The target is a flavin reductase family protein from Actinomycetes.

Target sequence: MTEYPCADRDNGEFRHASGLLATGVSVVSTAGPAGSGGQTVSAMSVASYDPAMLLVCVNRRSPINDLVRANGTFCVNALAAHHSPVADSFAGRPRPGYAAWDFSCGEWDTSGARSPRLLDAVAVFDCVVAQIVPAGSHFVYLGAVSSTRHRTNPPLAYTGHRYHRLAVLTERASA

Starting nanobody, numbered sequentially along the chain: EVQLVESGGGLVQAGGSLRLSCVASGIDNGENKYAWYRQPPGNERDWVATITPIVTFYADSVKGRFTVSRDNAKNTLYLQMNSLEPEDTATYYCWDQLNEIWGQGTLVTVSS

Predicted starting complex, target first:
């Protein structure tokens, strides 16, 4: 791979250090006549507030890439702390009693040809694909957000290759 | 009462070209998403191309040979098919994502 010759090749140091970053966890979902699917991602960010846009990074080997191209739309489902089984299912690591890449884990609205929406997600962003940019091992999806929903649920966090819940930092009172 | 009507199919020799049209009868202010699919004889419906207000995407099998476009003033979606091969023989359908409807299809036969 010579597209970015100045960049390091995949090595243990970069992979380890990048795993220390704290992120949220989301499932990218899509549906249409080409099929439906979902993929857990940790690389998600708001890209713009006006217009509303976000990005996600999806491994190039994910079967969701061809589906998103065919469907032209995707949904980003920001997971709550109790959704770690959903995260595992769409990362190919289903827990006992669940299937991999299957919308039966979690409470999903899968009606019609619309992208599946996780009903109790922290946030749900319906997106129209604005751009898909190859970036080495991943594609970067830039999405124009057409609809947003949210719930007051504690978010799921990911760092050190482990799921976490968040705790509010509190200042210590003087004695 | 949204309807899609495909036209422009027919018999063509390998290497030839055809232009398919899909006329939408409903209201579309250029914000809708459309796709072309095709169903080869005896096979499942395959994705061909997608057009949204922002992007176009193509299946690898047609990339570089087919071009999807739209004329919002006429509510018409087009599929320009060049360098046709016998493997392109299929019934071609347009899909309206907003209304979740298919057209009736138009048959394309590519002879060797």
């Amino acid at each position: 791979m010579t597209e970015y010759p100045c960049a390091d090749r995949d090595n243990g140091e970069f992979r380890h250090a990048s795993g220390l970053l704290a992120t949220g966890v989301s499932v990218v979902s899509t549906a249409g006549p080409a099929g439906s699917g979902g993929q857990t991602v940790s690389a998600m960010s708001v890209a713009s507030y006006d217009p509303a846009m976000l990005l996600v990074c999806v491994n190039r080997r994910s079967p969701i890439n061809d589906l998103v191209r065919a469907n032209g739309t995707f949904c980003v489902n920001a997971l709550a702390a109790h959704h770690s089984p959903v995260a595992d299912s769409f990362a190919g690591r289903p827990r006992p009693g669940y299937a991999a890449w299957d919308f039966s884990c979690g409470e999903w609205d899968t009606s019609g040809a619309r992208s599946p929406r996780l009903l109790d997600a922290v946030a749900v962003f319906d997106c129209v694909v604005a751009q898909i940019v190859p970036a080495g091992s991943h594609f970067v999806y830039l999405g124009a957000v057409s609809s947003t929903r949210h719930r007051t649920n504690p978010p799921l966090a990911y760092t050190g290759h482990r799921y976490h819940r968040l705790a509010v930092l509190t200042e210590r009172a003087s004695a | 009462e949204v309807q899609l009507v495909e036209s422009g199919g027919g018999l063509v020799q390998a290497g030839g070209s055809l232009r398919l049209s899909c006329v939408a009868s409903g209201i579309d202010n250029g914000e809708n998403k459309y796709a072309w699919y095709r169903q080869p004889p005896g096979n499942e419906r395959d994705w061909v191309a997608t057009i949204t207000p922002i992007v176009t995407f193509y299946a690898d099998s047609v990339k570089g040979r087919f071009t999807v476009s739209r004329d919002n003033a006429k509510n018409t979606l087009y599929l320009q098919m060049n360098s046709l091969e016998p493997e392109d023989t299929a019934t071609y359908y347009c899909w309206d994502q907003l209304n979740e409807i298919w057209g009736q299809g138009t048959l394309v036969t590519v002879s060797s």

All structures and binding changes here are computed predictions, and none has been checked by measurement.

## Mutant 1: W95M

W95M versus the starting design: a large advantage to the start in predicted binding. The binder's W95, in CDR3, rests against target loop residues P33 and A113. With methionine, the binder cannot be placed reliably, perhaps because a flexible chain cannot replace the broad ring.

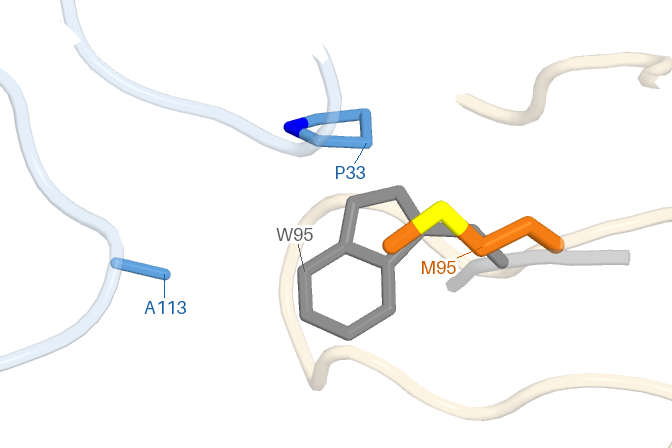
W95M beside target P33 and A113, with the old side chain gray, the new one orange and target residues blue. Here and below, any dashes link polar atoms that lie close in one sampled model; a bond that most other predictions lack is treated as absent in the text.

## Mutant 2: E31N

The CDR1 swap E31N weakens predicted binding, so the start remains the working design. Neither side chain touches the target consistently, and the contacts do not explain the loss.

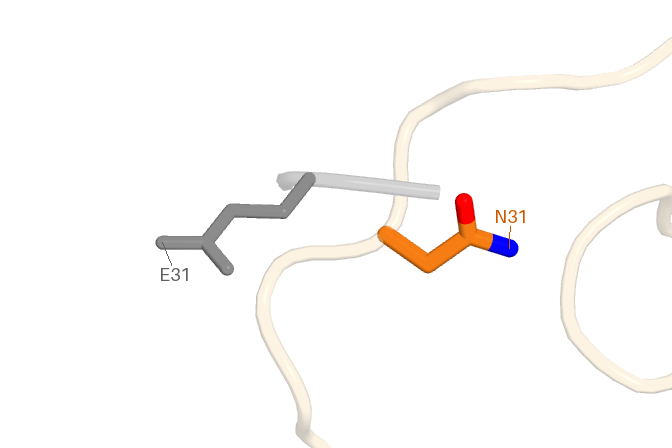
E31N, with no target residue near enough to draw.

## Mutant 3: W95E

With the working design as the baseline, W95E sharply lowers predicted affinity. No dependable binding arrangement emerges. Glutamate puts a charge where the ring met target P33 and A113, probably a poor match for those nonpolar residues.

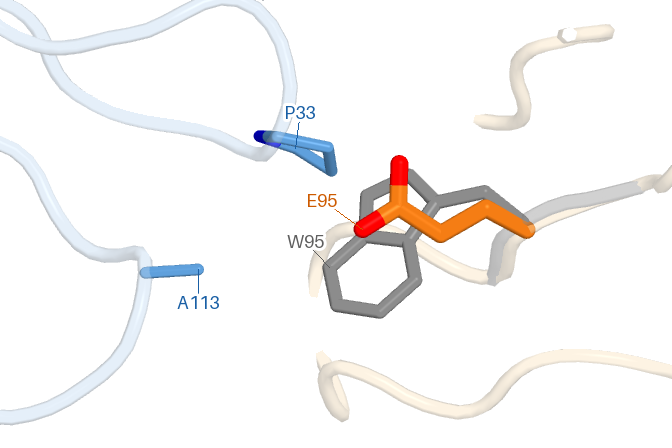
W95E overlaid on the earlier pose, with target P33 and A113.

## Mutant 4: F57Q

Due to F57Q, the modelled interaction is severely undermined. The binder's F57, in CDR2, lies against target R69, V129 and I132, bridging a helix and a strand. Glutamine leaves the binder's position uncertain, suggesting that this patch needs a hydrophobic cover.

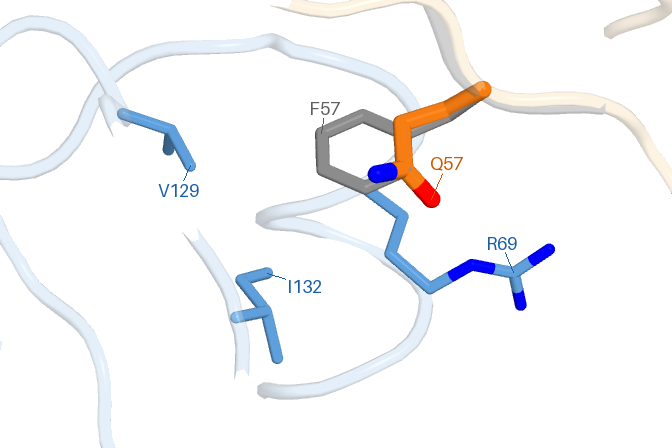
F57Q overlaid on the earlier pose, with target R69, V129 and I132.

## Mutant 5: F57D

Once F57D is made, the binder is expected to grip far more loosely than the working design. Aspartate could in principle pair with target R69, but no convincing complex forms. Charge apparently cannot replace the ring's contact with target V129 and I132.

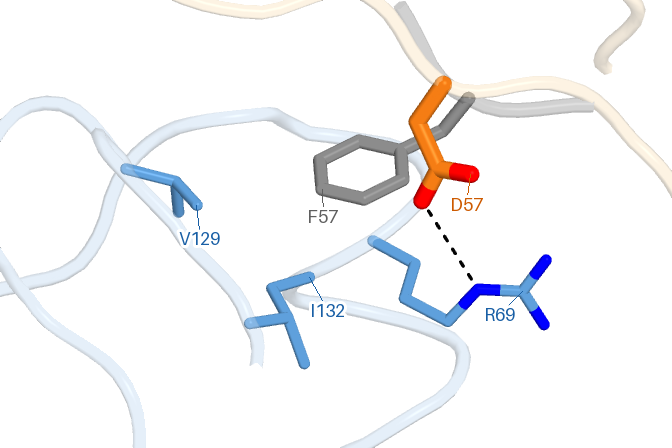
F57D beside target R69, V129 and I132.

## Mutant 6: T50F

In the T50F mutant, predicted binding is much weaker than in the working design. The binder's T50, in CDR2, touches target A70 and hydrogen-bonds to its backbone. Phenylalanine lacks the hydroxyl and may crowd the helix, and the binder finds no reliable fit.

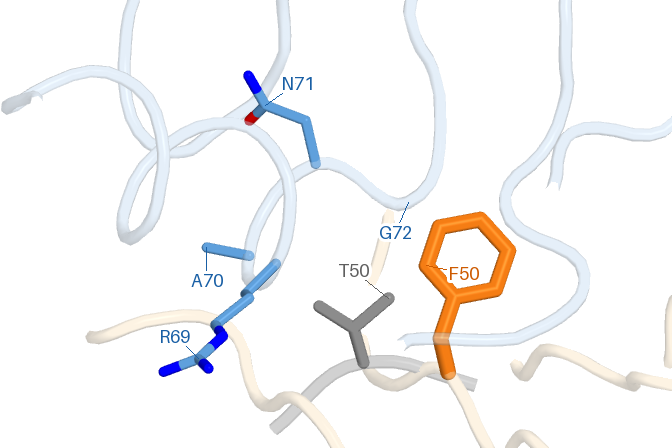
T50F beside target R69, A70, N71 and G72.

## Mutant 7: V55F

V55F versus the working design: predicted binding strongly favors the working design. The binder's V55, in CDR2, sits against target strand residues V129 and A130. The mutant has no well-defined placement, possibly because the ring needs more room than is available.

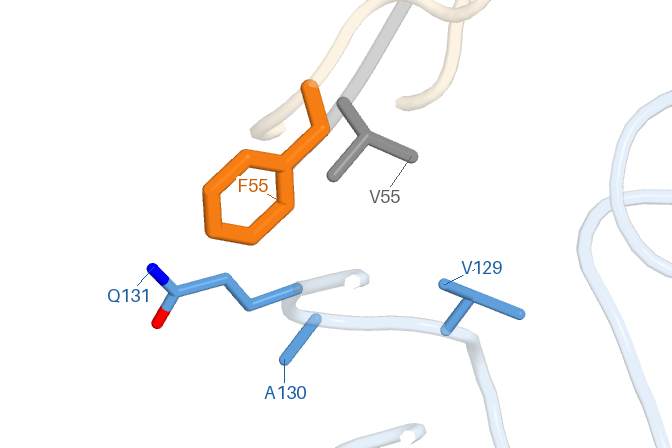
V55F beside target V129, A130 and Q131.

## Mutant 8: L98N

The CDR3 swap L98N strengthens predicted binding and joins the working design. Neither residue makes lasting target contact, but the binder's neighboring Q97 trades its hydrogen bond with target T73 for one with the backbone of target A113. The benefit may therefore be indirect, through how CDR3 settles.

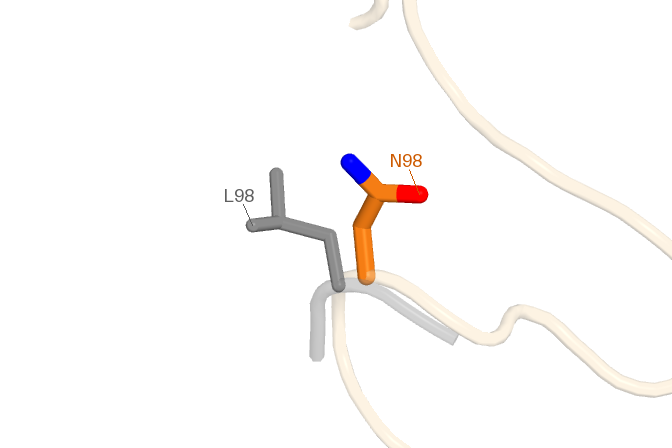
L98N, with no target residue near enough to draw.

## Mutant 9: Q97Y

Relative to the working design, now carrying N98, Q97Y lowers predicted affinity and is dropped. Tyrosine keeps the hydrogen bond to the target's A113 backbone, adds bonds to its A31 backbone and T73, and leans on T73 and A113. Binder T52 also meets target V128. These added contacts do not explain the loss.

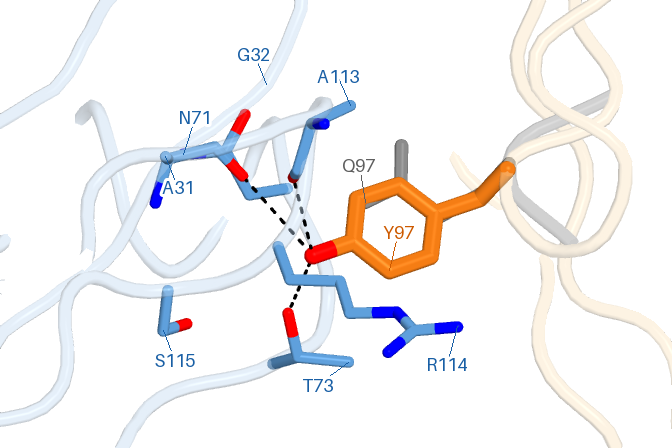
Q97Y among target residues including A31, T73 and A113.

## Mutant 10: T50V

T50V badly undermines the predicted interaction, leaving no trustworthy pose. Valine is about the size of threonine but cannot hydrogen-bond through its side chain to the target's A70 backbone. Together with T50F, this suggests that the hydroxyl matters.

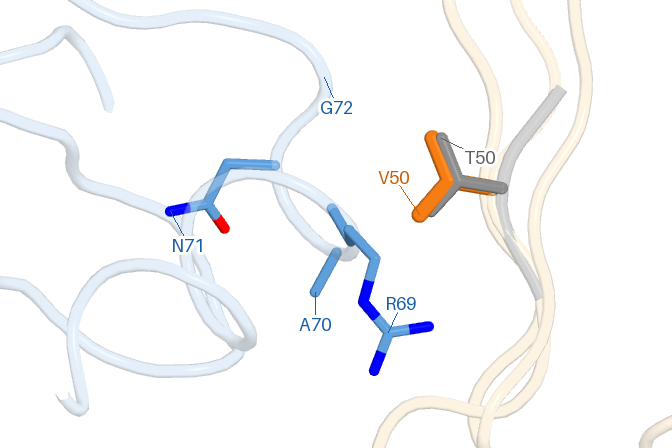
T50V overlaid on the earlier pose, with target R69, A70, N71 and G72.

## Mutant 11: V55Q

Once V55Q is made, the binder is predicted to hold on much more loosely than the working design. The pose shifts, and the residue leaves target V129 and A130 for Q131 and I132, hydrogen-bonding to the I132 backbone. Other contacts rearrange, and binder T50 loses its bond to target A70. As with V55F, a larger side chain seems to disturb the fit.

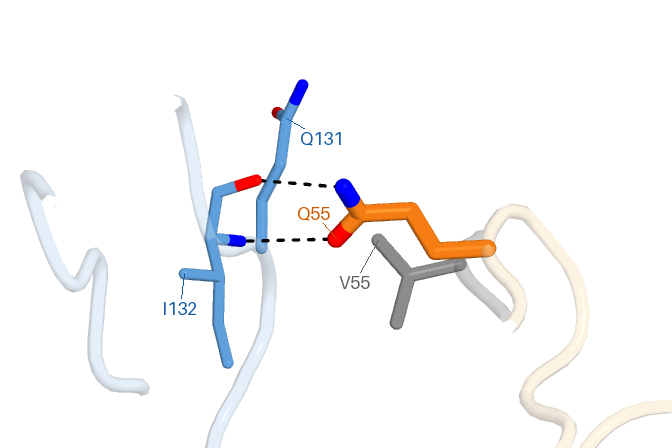
V55Q with target Q131 and I132, the old binder overlaid on the new pose.

## Mutant 12: F57N

In the F57N mutant, computed binding is far weaker than in the working design, and the binder's placement is unresolved. Like glutamine and aspartate, asparagine probably offers too little nonpolar surface to target R69, V129 and I132.

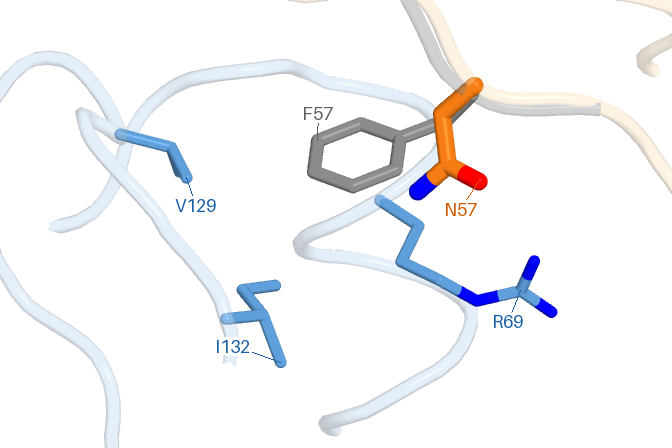
F57N overlaid on the earlier pose, with target R69, V129 and I132.

## Mutant 13: W95F

W95F versus the working design: a wide predicted advantage to the working design. Phenylalanine still meets target P33 but no longer reaches A113. Binder Q97 also moves its hydrogen bond from the backbone of target A113 to that of A70. Aromatic character alone seems insufficient without tryptophan's span.

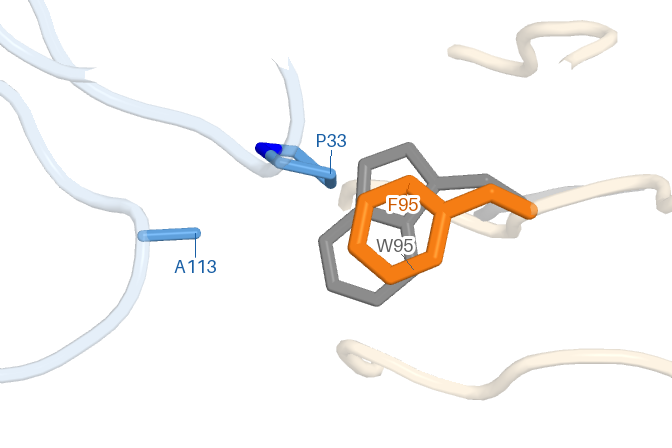
W95F beside target P33 and A113.

## Mutant 14: I54Y

The CDR2 swap I54Y strengthens modelled binding and is carried forward. Isoleucine touches only target A130, whereas tyrosine covers V128, A130 and A144. Binder T52 also gains contact with target G72 and V128. The broad ring plausibly suits this nonpolar strand surface.

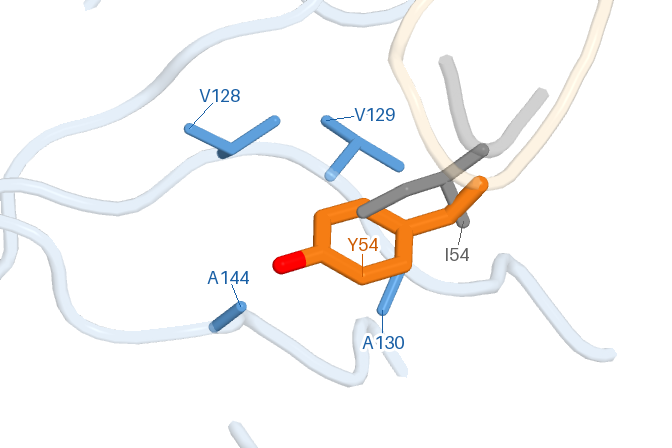
I54Y beside target V128, V129, A130 and A144.

## Mutant 15: Y54V

With the updated working design as the baseline, Y54V lowers predicted affinity, so tyrosine stays. Valine keeps target A130 but gives up V128 and A144. Binder T52 loses its packing against target G72 and V128, as does binder T50 against target A70. This supports the idea that reach matters here.

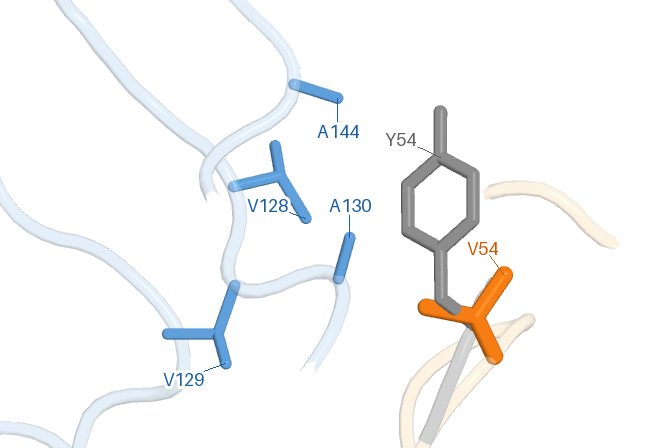
Y54V beside target V128, V129, A130 and A144.

## Mutant 16: K33V

Due to K33V in CDR1, the predicted interaction is reinforced, and the swap is kept. Valine retains lysine's contacts with target T73 and V128 and adds G72, while binder Q97 regains its hydrogen bond to target T73. A compact, uncharged side chain may fit this spot more comfortably.

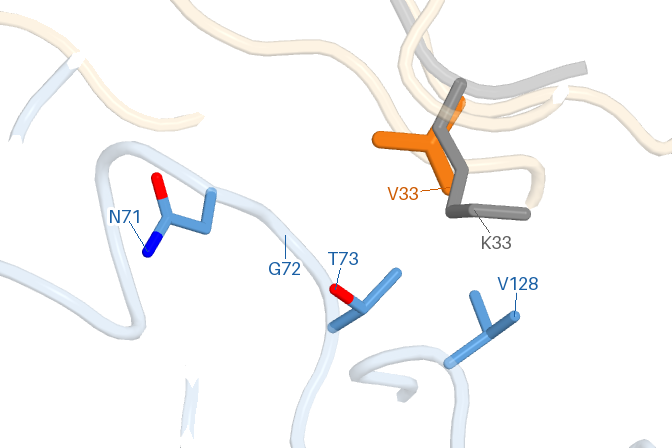
K33V beside target N71, G72, T73 and V128.

## Mutant 17: N98D

Once N98D is made, the binder is expected to grip about as tightly as the working design, which keeps N98. Asparagine has no stable target contact, and aspartate only grazes target R114, perhaps too lightly for the opposite charges to help.

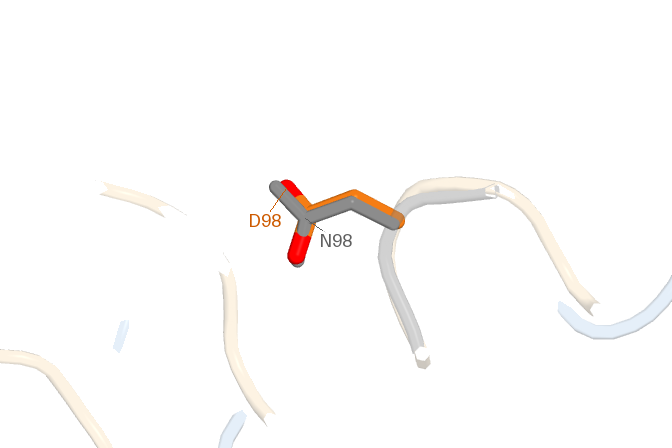
N98D, with no target residue near enough to draw.

## Mutant 18: T52V

In the T52V mutant, predicted binding is weaker than in the working design, so this CDR2 threonine stays. Valine still touches target G72 and V128 but loses the hydrogen bond to the V129 backbone. Binder V33 parts from target T73, and binder V55 from target V129 and A130. The hydroxyl probably holds CDR2 against the strand.

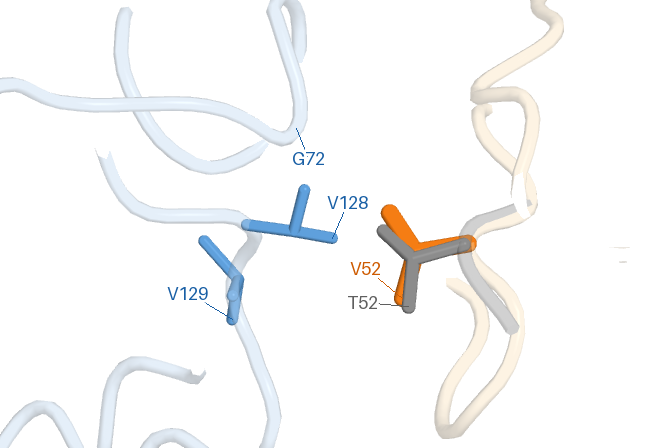
T52V beside target G72, V128 and V129.

## The resulting design

The best design overall is K33V/I54Y/L98N, predicted to bind far better than the start, with a confidently modelled interface.

Final sequence: EVQLVESGGGLVQAGGSLRLSCVASGIDNGENVYAWYRQPPGNERDWVATITPYVTFYADSVKGRFTVSRDNAKNTLYLQMNSLEPEDTATYYCWDQNNEIWGQGTLVTVSS

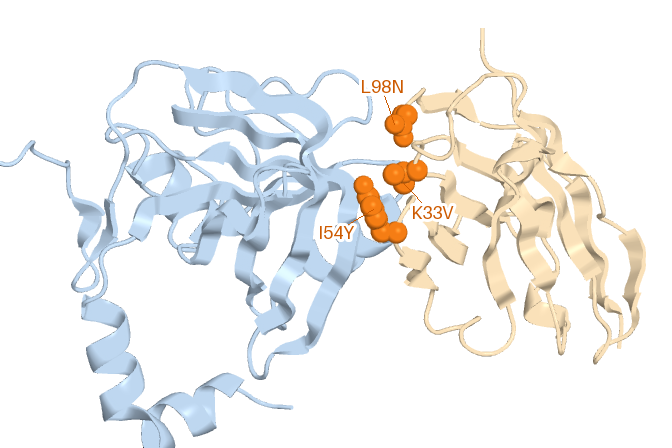
The whole final complex, with the target pale blue, the binder pale orange and the K33V/I54Y/L98N side chains as orange spheres.

## What the target wants

The predictions favor aromatic binder residues over the target's nonpolar patches: W95 against P33 and A113, F57 against R69, V129 and I132, and Y54 across V128, A130 and A144. They favor compact valines at binder positions 33 and 55, and threonines at 50 and 52, whose hydroxyls appear to anchor CDR2 to the target backbone. In CDR3, glutamine is preferred to tyrosine at 97, and asparagine or aspartate to leucine at 98. Binder Y37, W47, E100 and W102 also line the interface, but are untested.

The predictions argue most strongly against shrinking W95, making F57 polar, enlarging V55 or removing the T50 hydroxyl. They also disfavor valine at binder positions 52 and 54, and asparagine at 31, even though that position makes no consistent contact with the target.